The binder covered a mostly helical patch of the target, where charged side chains surrounded a few nonpolar ones and loops ran along one edge. The target was 1-(5-phosphoribosyl)-5-[(5-phosphoribosylamino)methylideneamino] imidazole-4-carboxamide isomerase from the Terrabacteria group. Structures and binding changes alike were computed, not measured in the lab.

Target sequence: MIILPAIDILDQQPVRLYQGDYEQKECVGDSIGDIAKAFEQQGARYVHMVDLNGAKEGKKINQDIIVKTAQSLQIPVEVGGGIRSMEDVRFYLEHGIARVILGTAAIENPEFLREALAQYKEKIAVGIDCKNGMVCGHGWLQESELQYIDFAIQMEAMGVKTIIVTDISRDGTMTGPNTGMLAELKKTVSIDIIASGGIRDITHIEALKQLDIYGAITGKAMYAETLSLSQAIALCGEA

Starting minibinder, the first reference: SDGLTPAERKELDRQLRKILIRRAVAAEELVMDLAFDMGDEESVEQARALQRPLMRFVGKVAKYLFNR

In silico complex, binder last:
């Protein structure tokens, strides 16, 4: 299982949000580049970055610092948030980003997703953010008719190779990952599943490893020091 | 009642969802390919406009099958 330490970026600063709430943020370090280098030095094999300005308002103020950070590392970087056009996808993938994550755009624009997949294949991942088993898009869609499992099947059928699955109710809470949700996905699709949200400590990493999950994103737990990144990597990454 | 255990019924429902959604995705791709082959902008826009309604209806059918 791959551990992906996360950097959330707002106004060119590293931050952490509580349950995706932009009004409940906390700055988490001095520079994005220094944080990313520290993750690499601890043995991380991937870094997960989120452009919160891109996600919230479509503002592209963080693209340059994201690609510069990725270019400074020997390990791959994936990025999500506000990627809505082939121009955005091309910019990231041609400037050293290893994988782009489509969220709202994958829900709302299947033709864009098909075009991205046709050109960039496995370098396109889809983020599935859900609440009470229902997929949430831009603006936190209430009463969406898209169940997370149905959307995951659709993504697999379209040729998506990697999905990032977040239970929004657990993001930043450290109450544990939604293992029931992830187990059902594992039974239903055969593509790579990256788990996000709720990780507090090494026992949660063990639970995800036991589910044969491809990867786990770690955020608040590392900054709160309830999880050692190097210990999580050592548990999962002897290969 | 169909004589299936709860676990067997859940697995059947999962398989039916997969079949429905995979076939809907394949149909959508075919319709888009055919619209592009027709070579007029109106046909492409009509095909594009069907994508979301089709997937919504397939989701509705899947929900019906799950709650049956």
């Amino acid at each position: 299982m791959i551990i992906l330490p996360a950097i959330d970026i707002l106004d060119q600063q590293p931050v952490r949000l509580y349950q995706g709430d932009y009004e409940q943020k906390e700055c988490v370090g001095d520079s994005i580049g220094d944080i990313a280098k520290a993750f690499e030095q601890q043995g991380a094999r991937y870094v997960h970055m989120v452009d919160l300005n891109g996600a919230k308002e479509g503002k592209k103020i963080n693209q340059d610092i994201i690609v510069k950070t990725a270019q400074s590392l020997q390990i791959p970087v994936e990025v999500g948030g506000g990627i809505r056009s082939m121009e955005d996808v091309r910019f990231y993938l041609e400037h050293g980003i290893a994988r782009v994550i489509l969220g709202t755009a994958a829900i709302e624009n299947p033709e864009f997703l098909r075009e991205a997949l046709a050109q960039y294949k496995e370098k396109i991942a889809v983020g599935i953010d859900c609440k009470n088993g229902m997929v949430c898009g831009h603006g936190w869609l209430q009463e969406s008719e898209l169940q997370y499992i149905d959307f995951a099947i659709q993504m697999e059928a379209m040729g998506v190779k990697t999905i990032i699955v977040t239970d929004i109710s657990r993001d930043g809470t450290m109450t544990g990952p939604n293992t029931g949700m992830l187990a059902e996905l594992k039974k239903t699709v055969s593509i790579d599943i990256i788990a996000s949200g709720g990780i507090r400590d090494i026992t949660h990493i063990e639970a995800l490893k036991q589910l044969d999950i491809y990867g786990a994103i770690t955020g608040k737990a590392m900054y709160a020091e309830t999880l050692s990144l190097s210990q999580a990597i050592a548990l999962c990454g002897e290969a | 009642s169909d004589g299936l255990t709860p676990a067997e019924r859940k697995e059947l429902d999962r398989q039916l969802r997969k079949i429905l959604i995979r076939r809907a995705v394949a149909a959508e791709e075919l319709v888009m390919d055919l619209a592009f082959d027709m070579g007029d902008e109106e046909s492409v826009e009509q095909a594009r406009a069907l994508q979301r309604p089709l997937m919504r209806f397939v989701g509705k059918v899947a929900k019906y099958l799950f709650n049956r």

The 68-residue binder met the target with two helices. Below, residues numbered above 100 are the target's, and the rest are the binder's.

Round 1 was I21Y + Q51K. Ile21, in the first helix, lay against the target's Asp150, Ile153 and Gln154, while Gln51, in the second, grazed Pro110, Glu111 and Arg114. As I read the prediction, the pair was a loss for binding. Tyr21 kept its neighbours and hydrogen-bonded to Asp150, and Lys51 rested on Pro110, but Arg14 lost its hydrogen bond to Thr188. The bulky ring may have nudged the helix, though neither swap was isolated.

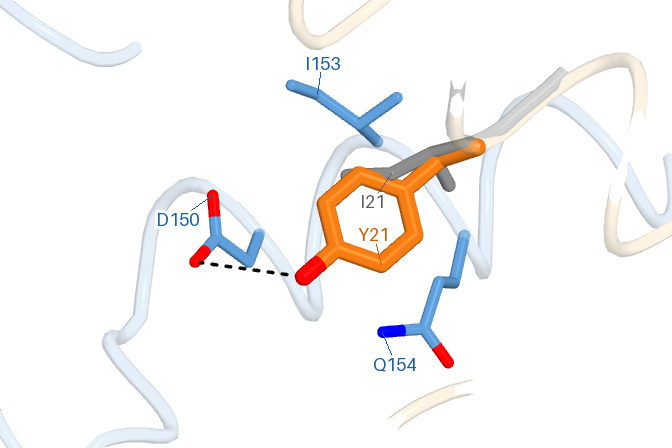
I21Y with the target's Asp150, Ile153 and Gln154, showing the old side chain in gray, the new in orange and target residues in blue. Dashes in these pictures mark polar contacts in a single prediction; only those that persist from model to model count as bonds in the text.

Round 2 tried I21E alone, at the same contact with Asp150, Ile153 and Gln154. I21E on the target: probable severe impairment. No reliable pose emerged. A carboxylate beside acidic Asp150 and nonpolar Ile153 would likely be both repelled and poorly solvated.

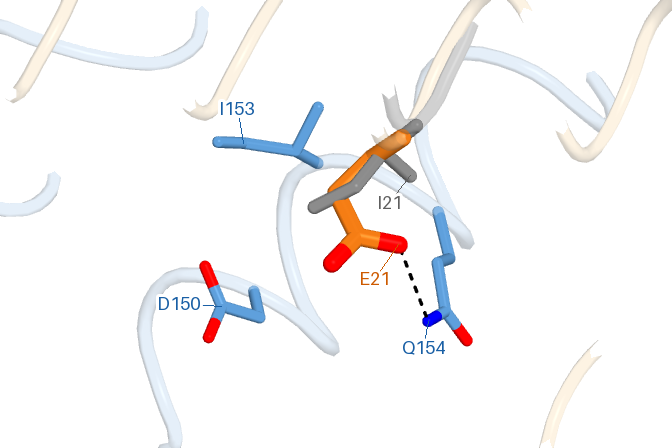
I21E with the target's Asp150, Ile153 and Gln154.

Round 3 was R22I + R52N. Arg22 formed a salt bridge with Glu156, and Arg52 leaned on Glu108 and hydrogen-bonded to its backbone. The variant, modelled against the target, showed essentially no change in affinity. Ile22 only brushed Ile153 and Ala157, and Asn52 found no lasting partner, so both arginines seemed dispensable. The starting design remained the reference.

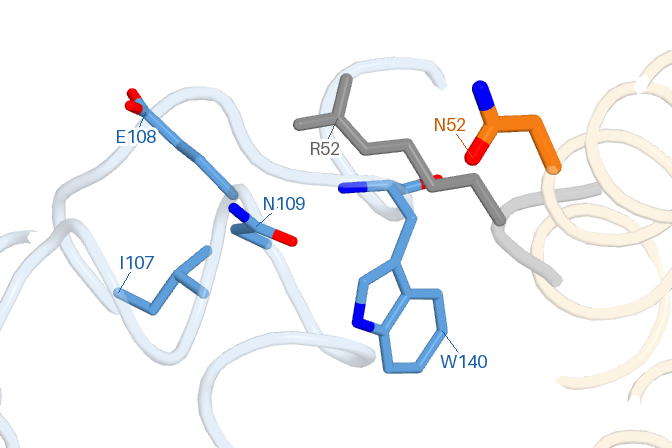
R52N with the target's Ile107, Glu108, Asn109 and Trp140.

Round 4 combined R23A + S43A + Q51R. Arg23 and Ser43 had no persistent target contact, and Gln51 skimmed Pro110, Glu111 and Arg114. I logged predicted affinity as maintained, and kept the reference. The alanines stayed clear of the target. Arg51 settled on Pro110 but near Arg114, whose like charge may have cancelled any benefit.

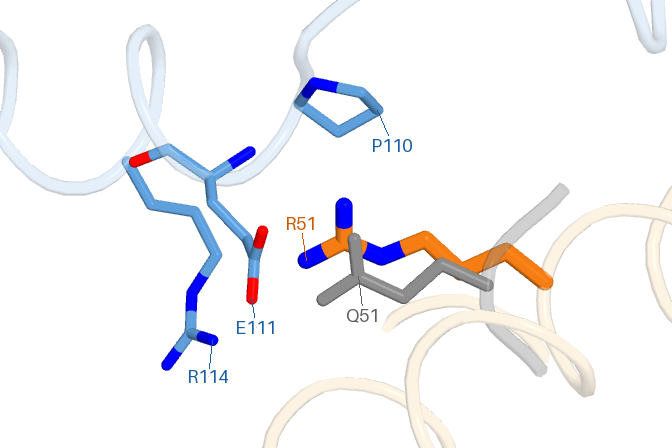
Q51R with the target's Pro110, Glu111 and Arg114.

Round 5 was R17E + K18M + E29Y. Arg17 paired with Asp150 and hydrogen-bonded to Gln147, Lys18 lay on Ile153 and Thr188 and bonded to the latter's backbone, and Glu29 paired with Arg114. With these swaps, the complex was expected to form far less readily. The pose was too uncertain to read. Placing an acid opposite Asp150 was a plausible cause, but all three swaps removed polar links.

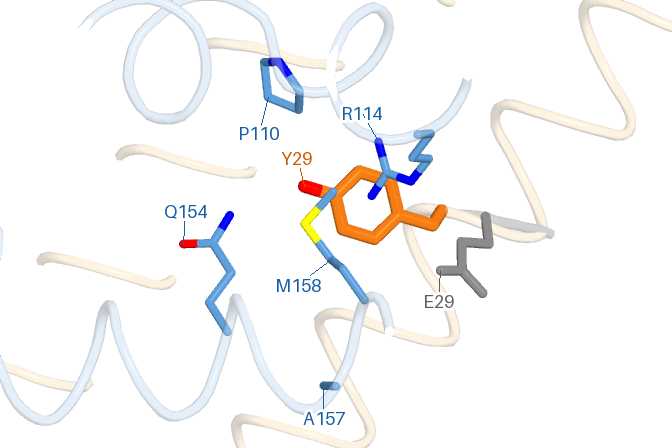
E29Y, laid onto the earlier design's pose, with the target's Pro110, Arg114, Gln154, Ala157 and Met158.

Round 6 was E29K + Q51R + G59F. Glu29 had its salt bridge to Arg114, Gln51 its glancing contacts, and Gly59, in the second helix, no steady partner. To my eye, this was a predicted gain for binding, and it became the reference. Lys29 still lay along Arg114, Arg51 rested on Pro110 and paired with Glu111, and Phe59 reached Leu146, Asp150 and Gln154. Arg22 also met Ala157. The ring plausibly filled space that glycine had left empty, though the credit belonged to the trio.

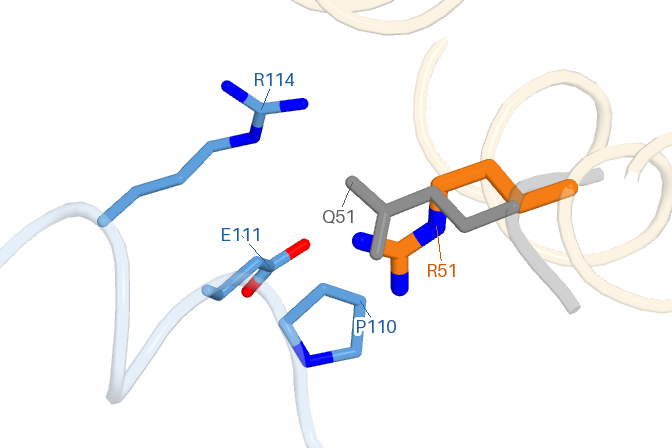
Q51R with the target's Pro110, Glu111 and Arg114.

Round 7 tested K63R alone. Lys63, late in the second helix, formed a salt bridge with the loop residue Glu145. K63R on the target: probable improvement, so it was carried forward. Arg63 hydrogen-bonded to the Glu145 backbone and lay against Glu145 and Gln147. Phe59 left Gln154, but Arg56 gained a salt bridge to Glu145, contact with Leu141 and a bond to the Trp140 backbone. The broader guanidinium group apparently helped seat this helix on the loops.

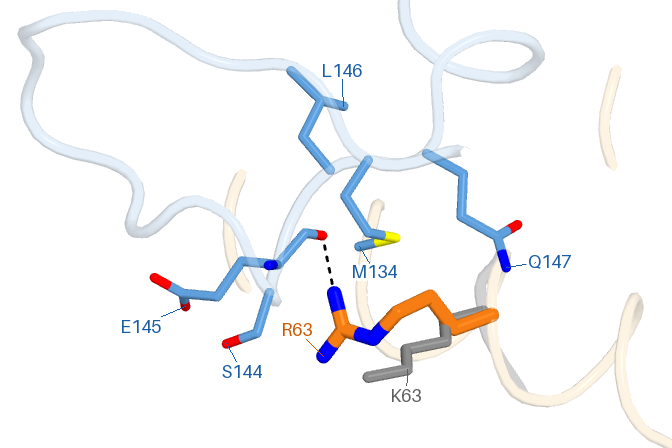
K63R with the target's Met134, Ser144, Glu145, Leu146 and Gln147.

Round 8 was K18I + E28Y + M55I. Lys18 held Ile153 and Thr188, Glu28 paired with Arg114, and Met55 hardly reached Trp140 and Gln154. Against the target, the variant showed a large computed loss in affinity. It had no dependable pose. Losing two polar anchors on the first helix may have been responsible.

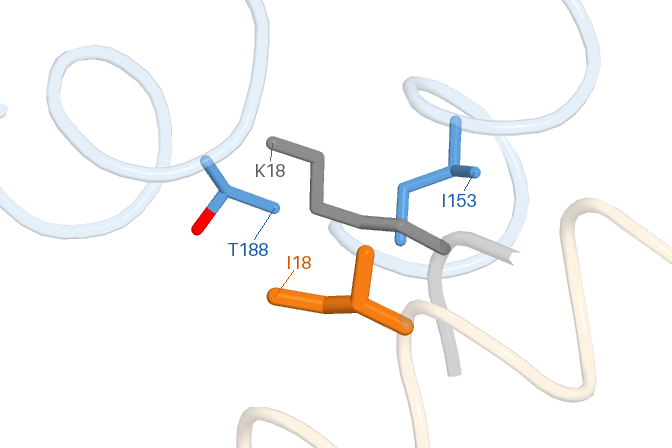
K18I with the target's Ile153 and Thr188.

Round 9 was F36Y + M55F. Phe36, late in the first helix, grazed Glu111, as Met55 did Trp140 and Gln154. I logged predicted affinity as improved, and took this as the reference. Tyr36 hydrogen-bonded to Glu111, Phe55 remained a light contact, and Arg52 lost its bond to the Glu108 backbone. The added hydroxyl was the more visible explanation, but it was not tested alone.

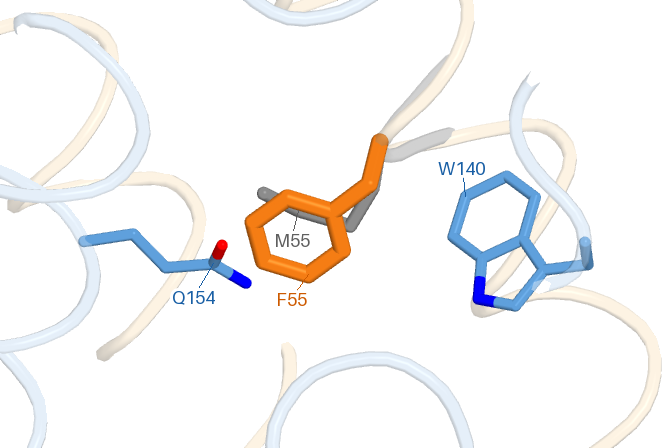
M55F with the target's Trp140 and Gln154.

Round 10 tried K29D, replacing the lysine that lay along Arg114. With this swap, the complex was predicted to form less readily. Asp29 made a salt bridge with Arg114, and Lys10 made one with Glu184, yet the Val25 backbone lost its hydrogen bond to Arg114. Perhaps the short aspartate drew that arginine out of place, whereas longer side chains could lie alongside it.

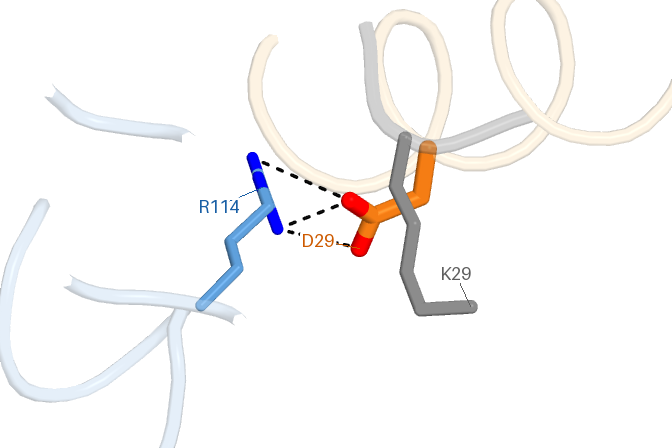
K29D with the target's Arg114.

Round 11 was R14L + F59Y. Arg14 paired with Glu184, bonded to Thr188 and pressed against the like-charged Lys187, while Phe59 covered Leu141, Leu146 and Asp150. I read the prediction as a non-event for binding, and the reference stood. Leu14 kept only Thr188. Tyr59 exchanged Asp150 for Trp140 and a hydrogen bond to Gln154, so gains and losses may have balanced.

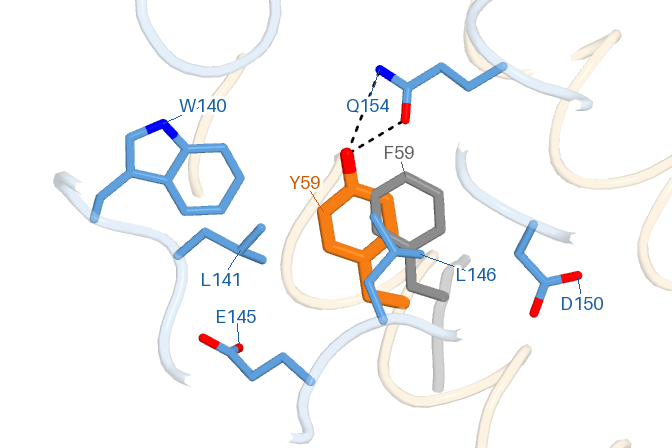
F59Y with the target's Trp140, Leu141, Glu145, Leu146, Asp150 and Gln154.

Round 12 was K10D + V25A + F66L. Lys10 grazed Glu184, Val25 nestled among Gln154, Ala157 and Met158, and Phe66 rested on Gln147. These swaps on the target: probable heavy impairment. Asp10 lost touch, Leu66 kept Gln147, and Ala25 merely brushed Ala157, while Arg56 and Phe59 shed loop contacts. I suspected the gap left by valine in a nonpolar patch.

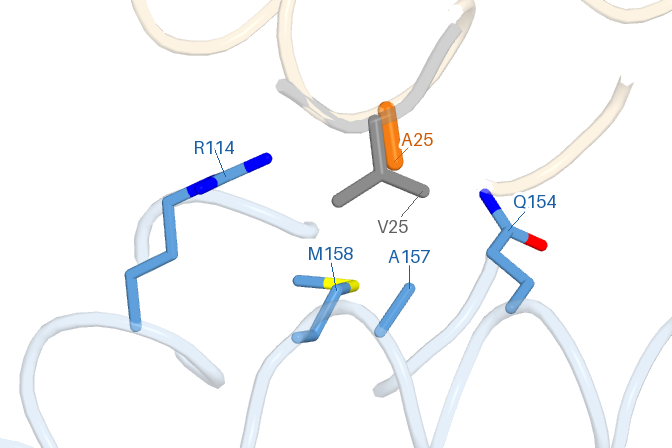
V25A with the target's Arg114, Gln154, Ala157 and Met158.

Round 13 was E28L + A62V. Glu28 formed a salt bridge with Arg114, and Ala62 just reached Asp150. The modelled variant showed a steep loss in affinity. Leu28 had no stable contact, and Val62 added none. Arg114 parted from Val25 and Lys29, bonded to Tyr36 and sat near the like-charged Arg51, suggesting that Glu28 had held it in position.

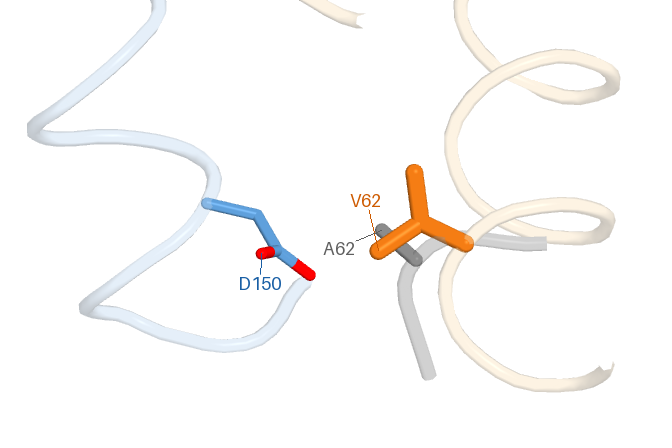
A62V with the target's Asp150.

Round 14 was R51T + R52P + F55Y. Arg51 engaged Pro110 and Glu111, Arg52 lay on Trp140, and Phe55 skimmed Trp140 and Gln154. I logged expected affinity as maintained, leaving the reference unchanged. Thr51 kept Pro110 without the salt bridge, Pro52 kept Trp140, and Tyr55 sat more firmly on Trp140 and Gln154. This stretch seemed tolerant, even of proline in a helix.

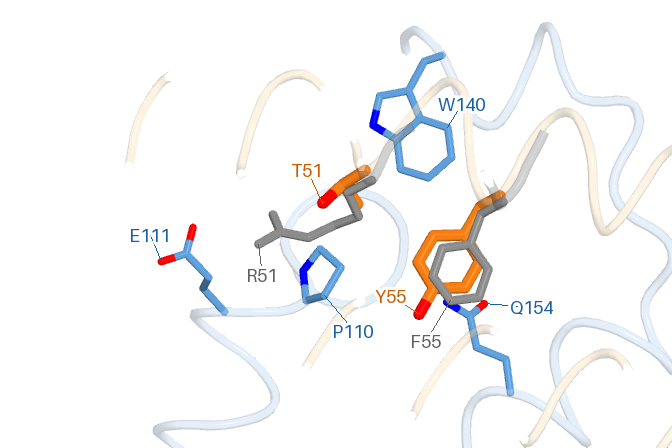
R51T and F55Y with the target's Pro110, Glu111, Trp140 and Gln154.

Round 15 was K18L + M32Y + R63T. Lys18 held Ile153 and Thr188, Met32 grazed Glu111, and Arg63 gripped Glu145 and Gln147. So altered, the binder was predicted to form its complex much less readily. Tyr32 rested on Glu111, but Leu18 kept only Ile153, Thr63 scarcely reached Glu145, and Arg14 lost its salt bridge to Glu184. Both helices had probably lost an anchor.

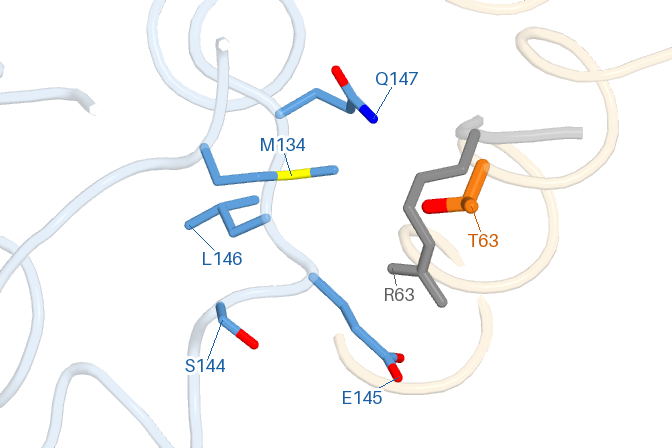
R63T with the target's Met134, Ser144, Glu145, Leu146 and Gln147.

Round 16 was K10M + F59L + R63Y. Lys10 was barely at Glu184, Phe59 covered Leu141, Leu146 and Asp150, and Arg63 bonded to the Glu145 backbone. The way I saw it, this was a predicted loss for binding. Met10 remained marginal, Leu59 kept only Asp150, and Tyr63 bonded to Gln147 but left Glu145. A weaker hold on the loops was the likely reason.

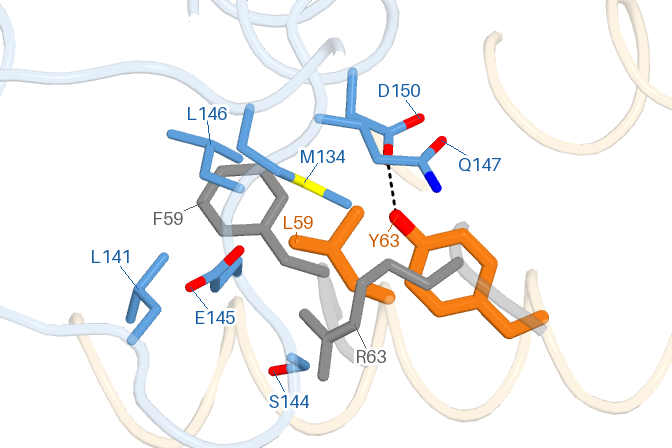
R63Y and F59L with the target's Met134, Leu141, Ser144, Glu145, Leu146, Gln147 and Asp150.

The best design was the round 9 reference, carrying E29K + F36Y + Q51R + M55F + G59F + K63R. It was predicted to bind far better than the start, with a confidently modelled interface.

Final sequence: SDGLTPAERKELDRQLRKILIRRAVAAEKLVMDLAYDMGDEESVEQARALRRPLFRFVFKVARYLFNR

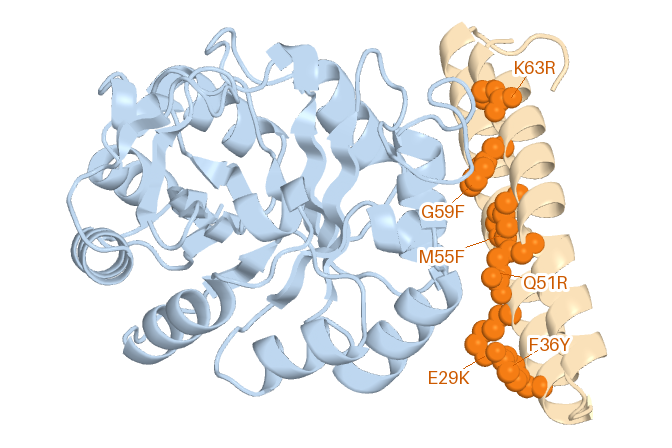
The final complex, with the target in pale blue, the binder in pale orange and side chains that differ from the start as orange spheres.

On the first helix, the predictions favored compact nonpolar side chains, Ile21 and Val25, against the target's Ile153, Ala157 and Met158. Around them, they favored Arg17 opposite Asp150, Lys18 reaching the Thr188 backbone, Glu28 and a long side chain at 29 beside Arg114, and Tyr36 bonding to Glu111. On the second helix, they favored an aromatic ring at 59 over Leu141 and Leu146, with Arg56 and Arg63 holding the loop at Glu145. Positions 14, 22, 51 and 52 appeared more forgiving.

The clearest things to avoid were glutamate at 21 and aspartate at 29, each tested alone. Shrinking Val25, reversing the charge at 17 and replacing Lys18, Glu28 or Arg63 also accompanied predicted losses, though only in combination with other swaps.